The target is a CopG family transcriptional regulator from Cyanophyceae. Its binding site is a long helical surface, where aromatic and aliphatic side chains lie among many acidic ones.

Target sequence: MKQSTKNALNRAYVSLQRIVNELYREVDKAVDNGDYADVSLLEARAERLFEEAEAIIVVIAEQENGR

Starting design, a minibinder of 94 residues: SAAMERSLRRFKRIHRATSALLLANGATNKARKLKRAFDRIEPKMEAAINAPAITYREDHRARRRVPDLFKEGLDVALYLLVRDDEPDTADDDN

Every structure and outcome here is a prediction, with no measured affinity behind it.

In the starting design, binder helix 3 runs along the site from target Tyr36, past Tyr24 and Phe50, to Tyr13 and Ile60. Binder helix 1 lies alongside, meeting target Glu51, Glu54 and Ala61. Each substitution is made in the binder and judged against the baseline, the best design so far.

His60→Tyr, in helix 3, is predicted to be helpful. The histidine hydrogen-bonds to target Asp28 and rests against Val31. Tyrosine keeps both interactions and also reaches target Val27. The likely advantage is that a larger ring covers more of the valine patch while its hydroxyl still offers a donor to the carboxylate. This design becomes the baseline.

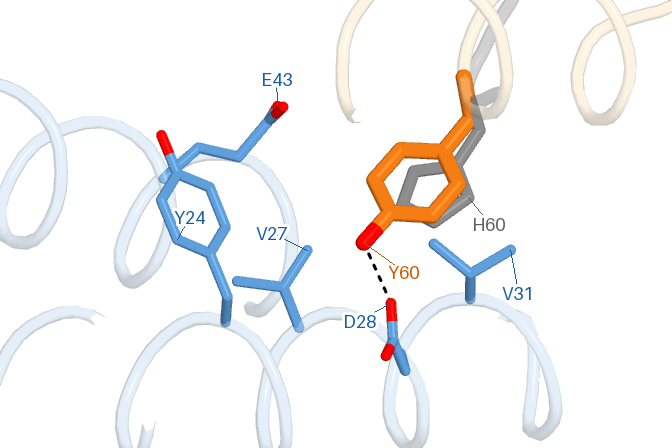
His60→Tyr, with the old side chain in gray, the new one in orange, and target Tyr24, Val27, Asp28, Val31 and Glu43 in blue. Dashes in these pictures mark polar contacts in a single prediction; the text goes by what most predictions agree on, which may be fewer bonds.

Pro43→Ala, in helix 2, is predicted to be harmless but brings no gain. Neither residue holds a lasting contact with the target. Elsewhere, binder Leu78 leaves target Asn10, and the backbone of binder Val82 loses its hydrogen bond to target Gln3. Alanine generally suits a helix better than proline, yet no benefit shows here, and the baseline keeps Pro43.

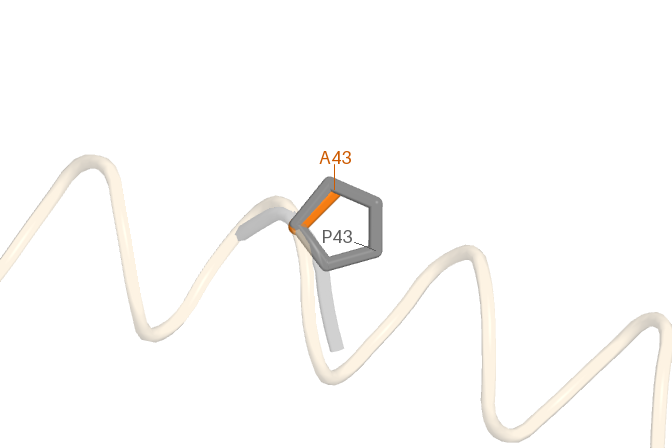
Pro43→Ala, with no target residue near enough to be drawn.

For Arg64→Phe, in helix 3, the predicted effect is very harmful. Both side chains lie against target Tyr24, but the surroundings shift. Binder Tyr60 loses its hydrogen bond to target Asp28, which now pairs with binder Arg61. Farther off, binder Leu21 and Val82 lose contacts with target Glu64 and Gln3, respectively. One reading is that a bulky, rigid ring disturbs the seating of the helix where a flexible arginine can adapt. Arg64 stays.

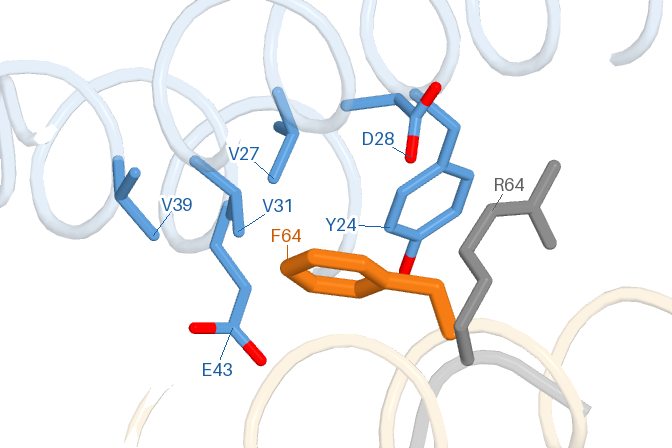
Arg64→Phe beside target Tyr24, Val27, Asp28, Val31, Val39 and Glu43.

Leu74→Met, farther along helix 3, is predicted to be strongly harmful. Leucine nests among target Tyr13, Phe50, Glu54 and Ile57, whereas methionine retains only Ile57. Binder Lys71 also comes away from target Phe50. Helix 1 rearranges its contacts: binder Ile14 trades target Glu54 for Ile57, binder Leu21 leaves target Ala61, and binder Arg6 and Ser7 gain polar links to target Glu51 and Glu54. Being hydrophobic is apparently not enough, and the branched shape of leucine probably fills this hollow better. The baseline retains Leu74.

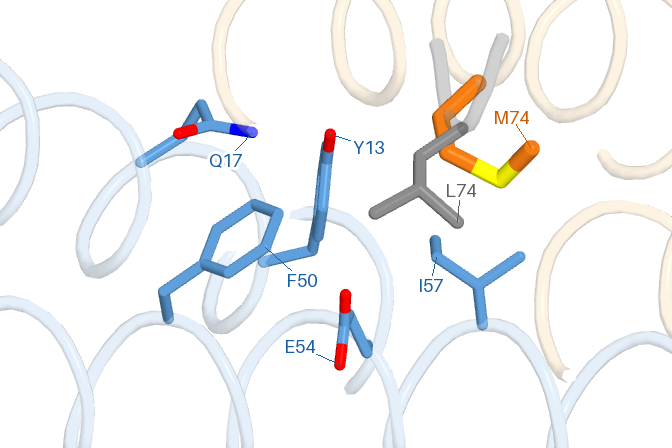
Leu74→Met among target Tyr13, Gln17, Phe50, Glu54 and Ile57.

With Pro67→His, in the middle of helix 3, the prediction is a helpful change. Proline touches only target Tyr24. Histidine keeps that contact, extends to target Phe50 and hydrogen-bonds to target Glu47. Elsewhere, binder Ile14 gains target Ile57, binder Tyr56 moves from target Val31 to Val39, and binder Arg57 bonds to the backbone of target Asp32. Fuller packing between the aromatic rings may explain the gain, as may removing a proline from within a helix. His67 joins Tyr60 in the baseline.

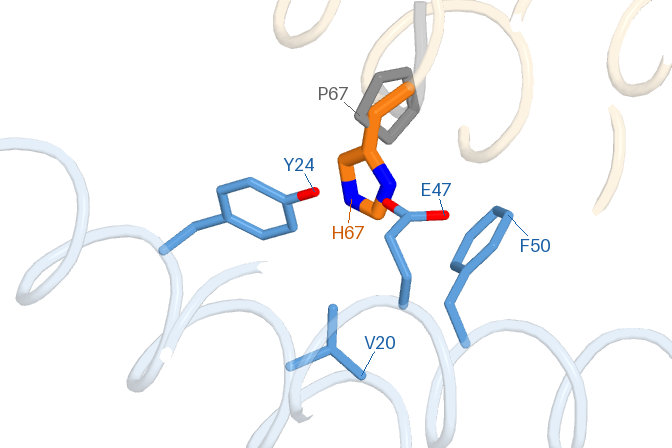
Pro67→His with target Val20, Tyr24, Glu47 and Phe50.

Asp84→Ile, in the loop after helix 3, is predicted to be neutral. Aspartate hydrogen-bonds to target Gln3, while isoleucine, which has no polar side-chain group, merely grazes target Lys6. Salt bridges appear between binder Asp85 and target Lys6 and between binder Arg6 and target Glu51, perhaps offsetting the loss. The baseline is unchanged.

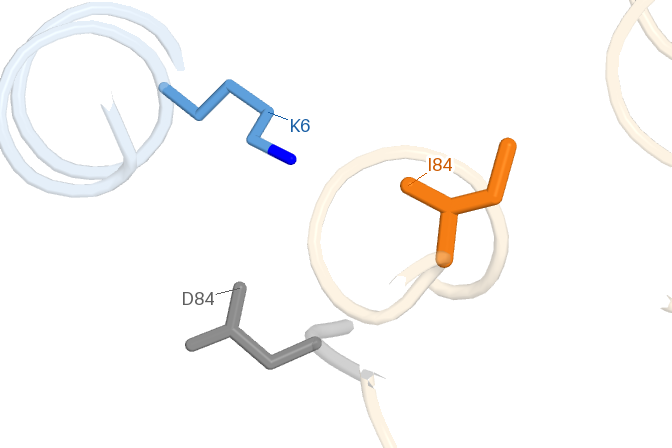
Asp84→Ile near target Lys6, with the old binder laid onto the new pose.

In helix 1, Leu21→Ala is predicted to be helpful. In the baseline, leucine presses on target Glu64 and Asn65, both polar. Alanine sits against target Ala61 instead. Binder Asn25 gains a hydrogen bond to the backbone of target Glu64 and binder Val82 meets target Lys6, although binder Phe70 parts from target Glu54. A smaller side chain plausibly lets the helices settle closer together. Ala21 is carried forward with Tyr60 and His67.

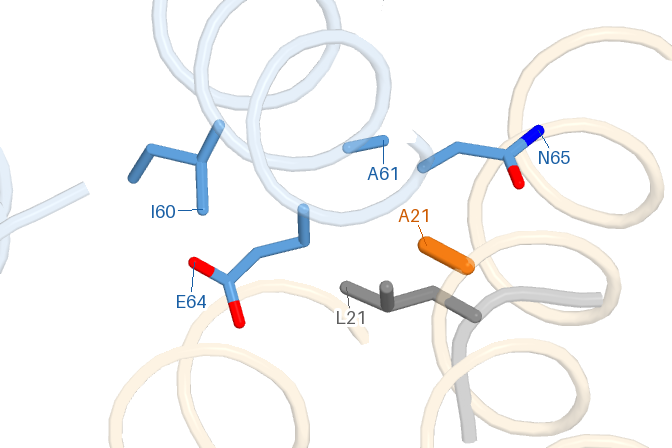
Leu21→Ala facing target Ile60, Ala61, Glu64 and Asn65.

Asp84→Ala is predicted to be neither helpful nor harmful. The loop aspartate leans on target Gln3 in this baseline, and alanine only brushes target Glu64. Binder Leu78 loses target Asn10, and binder Val82 loses its backbone hydrogen bond to target Gln3. These outlying contacts seem to count for little. The substitution is not kept.

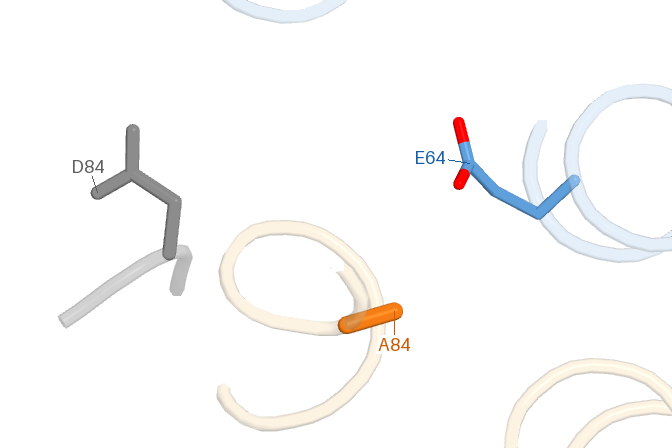
Asp84→Ala near target Glu64, with the old binder superimposed on the new pose.

Arg57→Glu, a charge reversal early in helix 3, is predicted to be harmless. Arginine forms a salt bridge with target Asp32, hydrogen-bonds to the backbone of target Val31 and Asp32, and lies against Val31. Glutamate keeps only the packing. The contacts do not explain why this costs so little, though polar interactions exposed to water often bring a small net benefit. With nothing gained, Arg57 remains.

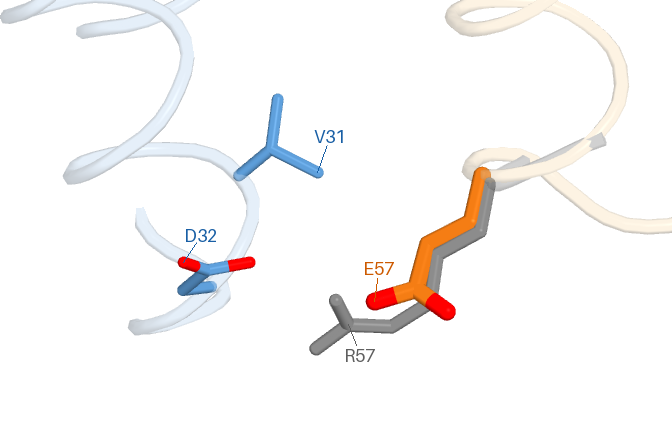
Arg57→Glu opposite target Val31 and Asp32.

The design with His67→Ile is predicted to be level with the baseline. Isoleucine still contacts target Tyr24 and Phe50 but cannot hydrogen-bond to target Glu47, while binder Phe70 regains target Glu54. The comparison suggests that the hydrogen bond is dispensable. What histidine and isoleucine share is contact with both rings and a backbone amide that can bond within the helix. The baseline keeps His67.

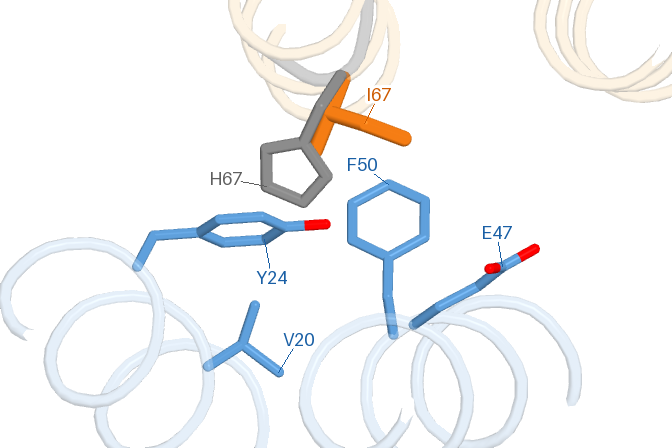
His67→Ile with target Val20, Tyr24, Glu47 and Phe50.

Arg57→Ile is predicted to be harmless, without improving the design. The salt bridge to target Asp32 and the hydrogen bonds to the target backbone disappear, leaving only glancing contact with target Val31 and Tyr36. Since basic, acidic and nonpolar residues fare alike, this position probably contributes little. The baseline stands.

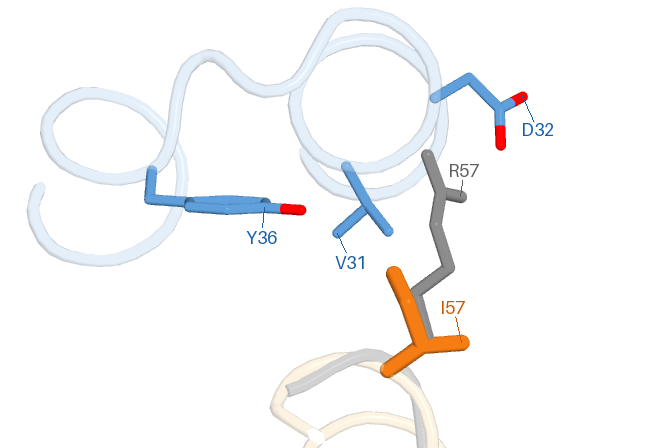
Arg57→Ile beside target Val31, Asp32 and Tyr36.

For Ala24→Gly, in helix 1, the predicted effect is neutral. The alanine methyl group rests on target Asn65, which glycine hardly reaches. Such a small contact with a polar side chain seems expendable, and the greater flexibility of glycine brings no evident penalty. Binder Ala24 is retained.

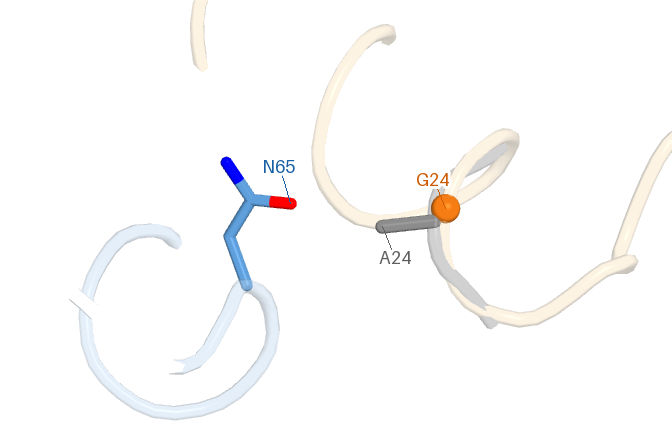
Ala24→Gly next to target Asn65.

Asp84→Ile, now on the baseline containing Ala21, is predicted to be harmless. The loop residue exchanges contact with target Gln3 for contact with target Glu64. Binder Asp85 gains a salt bridge to target Lys6 but also approaches the like charge of target Glu64, and binder Val82 leaves target Lys6. Gains and losses may roughly cancel, and the substitution is not adopted.

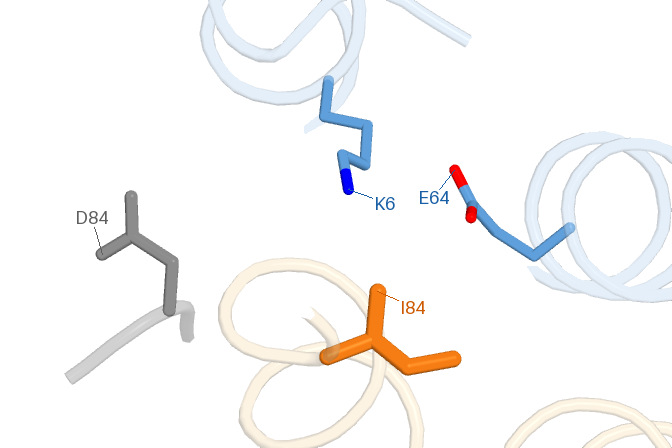
Asp84→Ile with target Lys6 and Glu64, the old binder overlaid on the new pose.

Arg64→Val is predicted to make little difference. In this baseline, arginine lies along target Tyr24 and forms a salt bridge with target Asp28. Valine loses the bridge and scarcely meets the ring. Binder Arg57 loosens its hold on target Val31 and Asp32, while binder Phe70 picks up target Glu54. The harm from phenylalanine therefore seems more likely to come from bulk than from lost charge, although the two baselines differ. Arg64 stays in place.

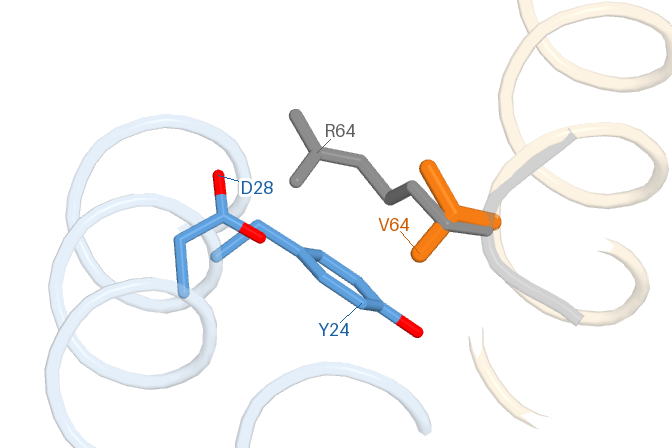
Arg64→Val beside target Tyr24 and Asp28.

Early in helix 3, Tyr56→Met is predicted to be harmless. Either side chain lies against target Tyr36. Binder Arg57 swaps its hydrogen bond to the backbone of target Asp32 for one from its own backbone to target Tyr36, and binder Tyr60 reaches target Tyr24. A flexible nonpolar chain can apparently stand in for the ring here, but it offers no advantage and is not carried forward.

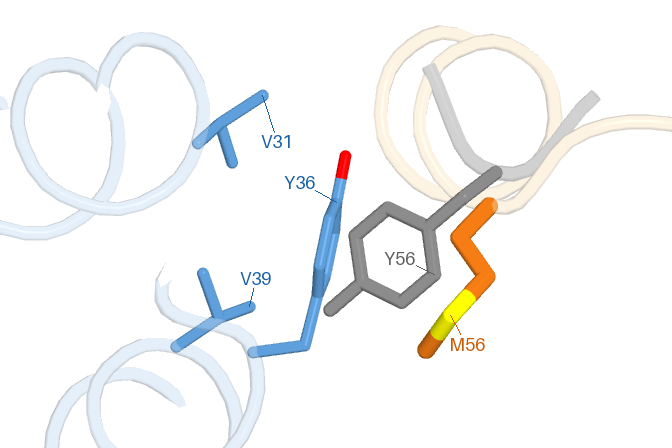
Tyr56→Met with target Val31, Tyr36 and Val39.

Lys71→His, also in helix 3, is predicted to be neutral. Both residues sit against target Gln17 and Phe50. Lysine probably serves here through its hydrocarbon stem more than its charge, and a histidine ring can supply a similar surface. The baseline keeps Lys71.

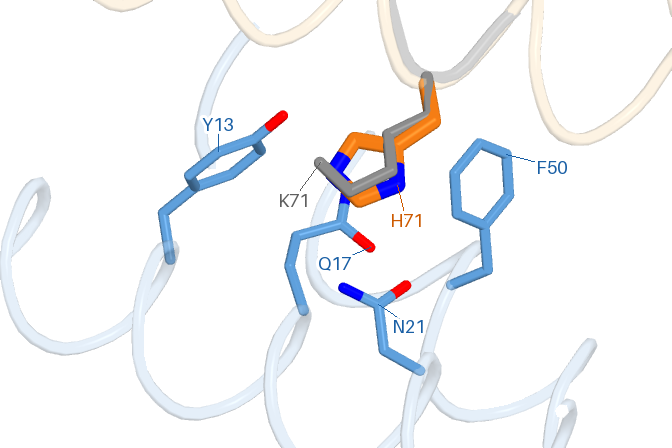
Lys71→His among target Tyr13, Gln17, Asn21 and Phe50.

Ala47→Lys, in helix 2, is predicted to be harmless and no more. Neither side chain engages the target consistently, and both are comfortable in a helix, which may be why the added charge makes no clear difference. Binder Ala47 remains.

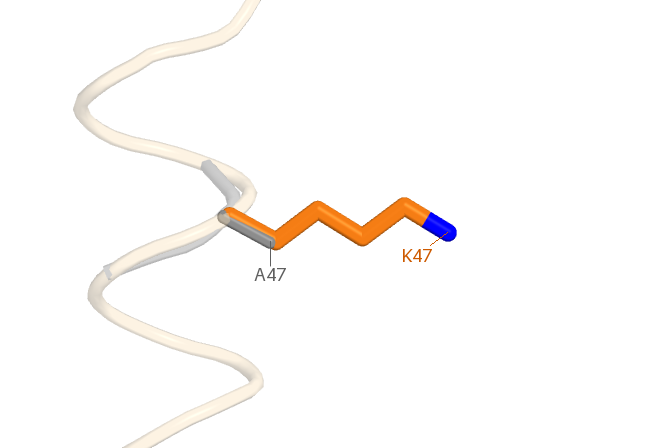
Ala47→Lys, with no target residue within drawing distance.

The best design overall is Leu21→Ala + His60→Tyr + Pro67→His. It is predicted to be far better than the starting design, and its interface is modelled with confidence.

Final sequence: SAAMERSLRRFKRIHRATSAALLANGATNKARKLKRAFDRIEPKMEAAINAPAITYREDYRARRRVHDLFKEGLDVALYLLVRDDEPDTADDDN

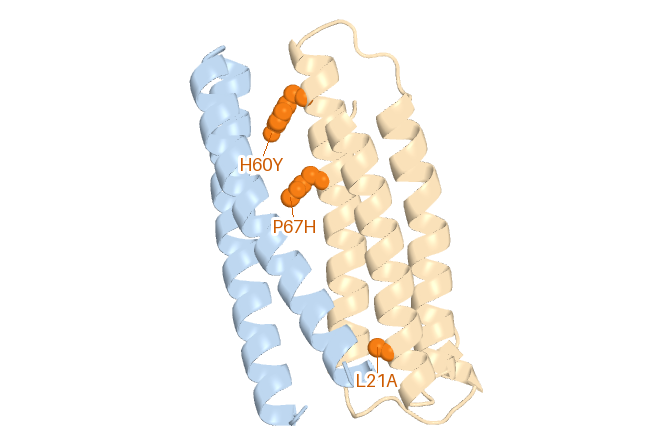
The whole final complex, with the target in pale blue, the binder in pale orange and the side chains that differ from the start as orange spheres.

Against this target, the predictions favor a binder whose helix 3 fits closely along the aromatic and aliphatic surface. At binder position 74 they favor leucine, lodged among target Tyr13, Phe50, Glu54 and Ile57. Position 60 does well with tyrosine, which covers target Val27 and Val31 while bonding to Asp28. Position 67 calls for a side chain that spans target Tyr24 and Phe50, as histidine and isoleucine both do. On helix 1, position 21 does better with a small residue facing target Ala61.

Binder Ile14, Phe70, Leu78 and Leu81 extend the nonpolar face, while binder Arg10 pairs with target Glu54, Arg63 with target Glu43 and Asp75 with target Tyr13. None of these is varied, so their value is inferred from contacts alone. Binder positions 24, 43, 47, 56, 57, 71 and 84 tolerate the substitutions tried without gaining from them.

The choices to avoid in the binder are methionine at 74 and phenylalanine at 64 above all, followed by proline at 67 and leucine at 21. Although the site is rich in acidic residues, the predictions at the positions tested favor side chains of suitable size and shape more clearly than they favor any single salt bridge.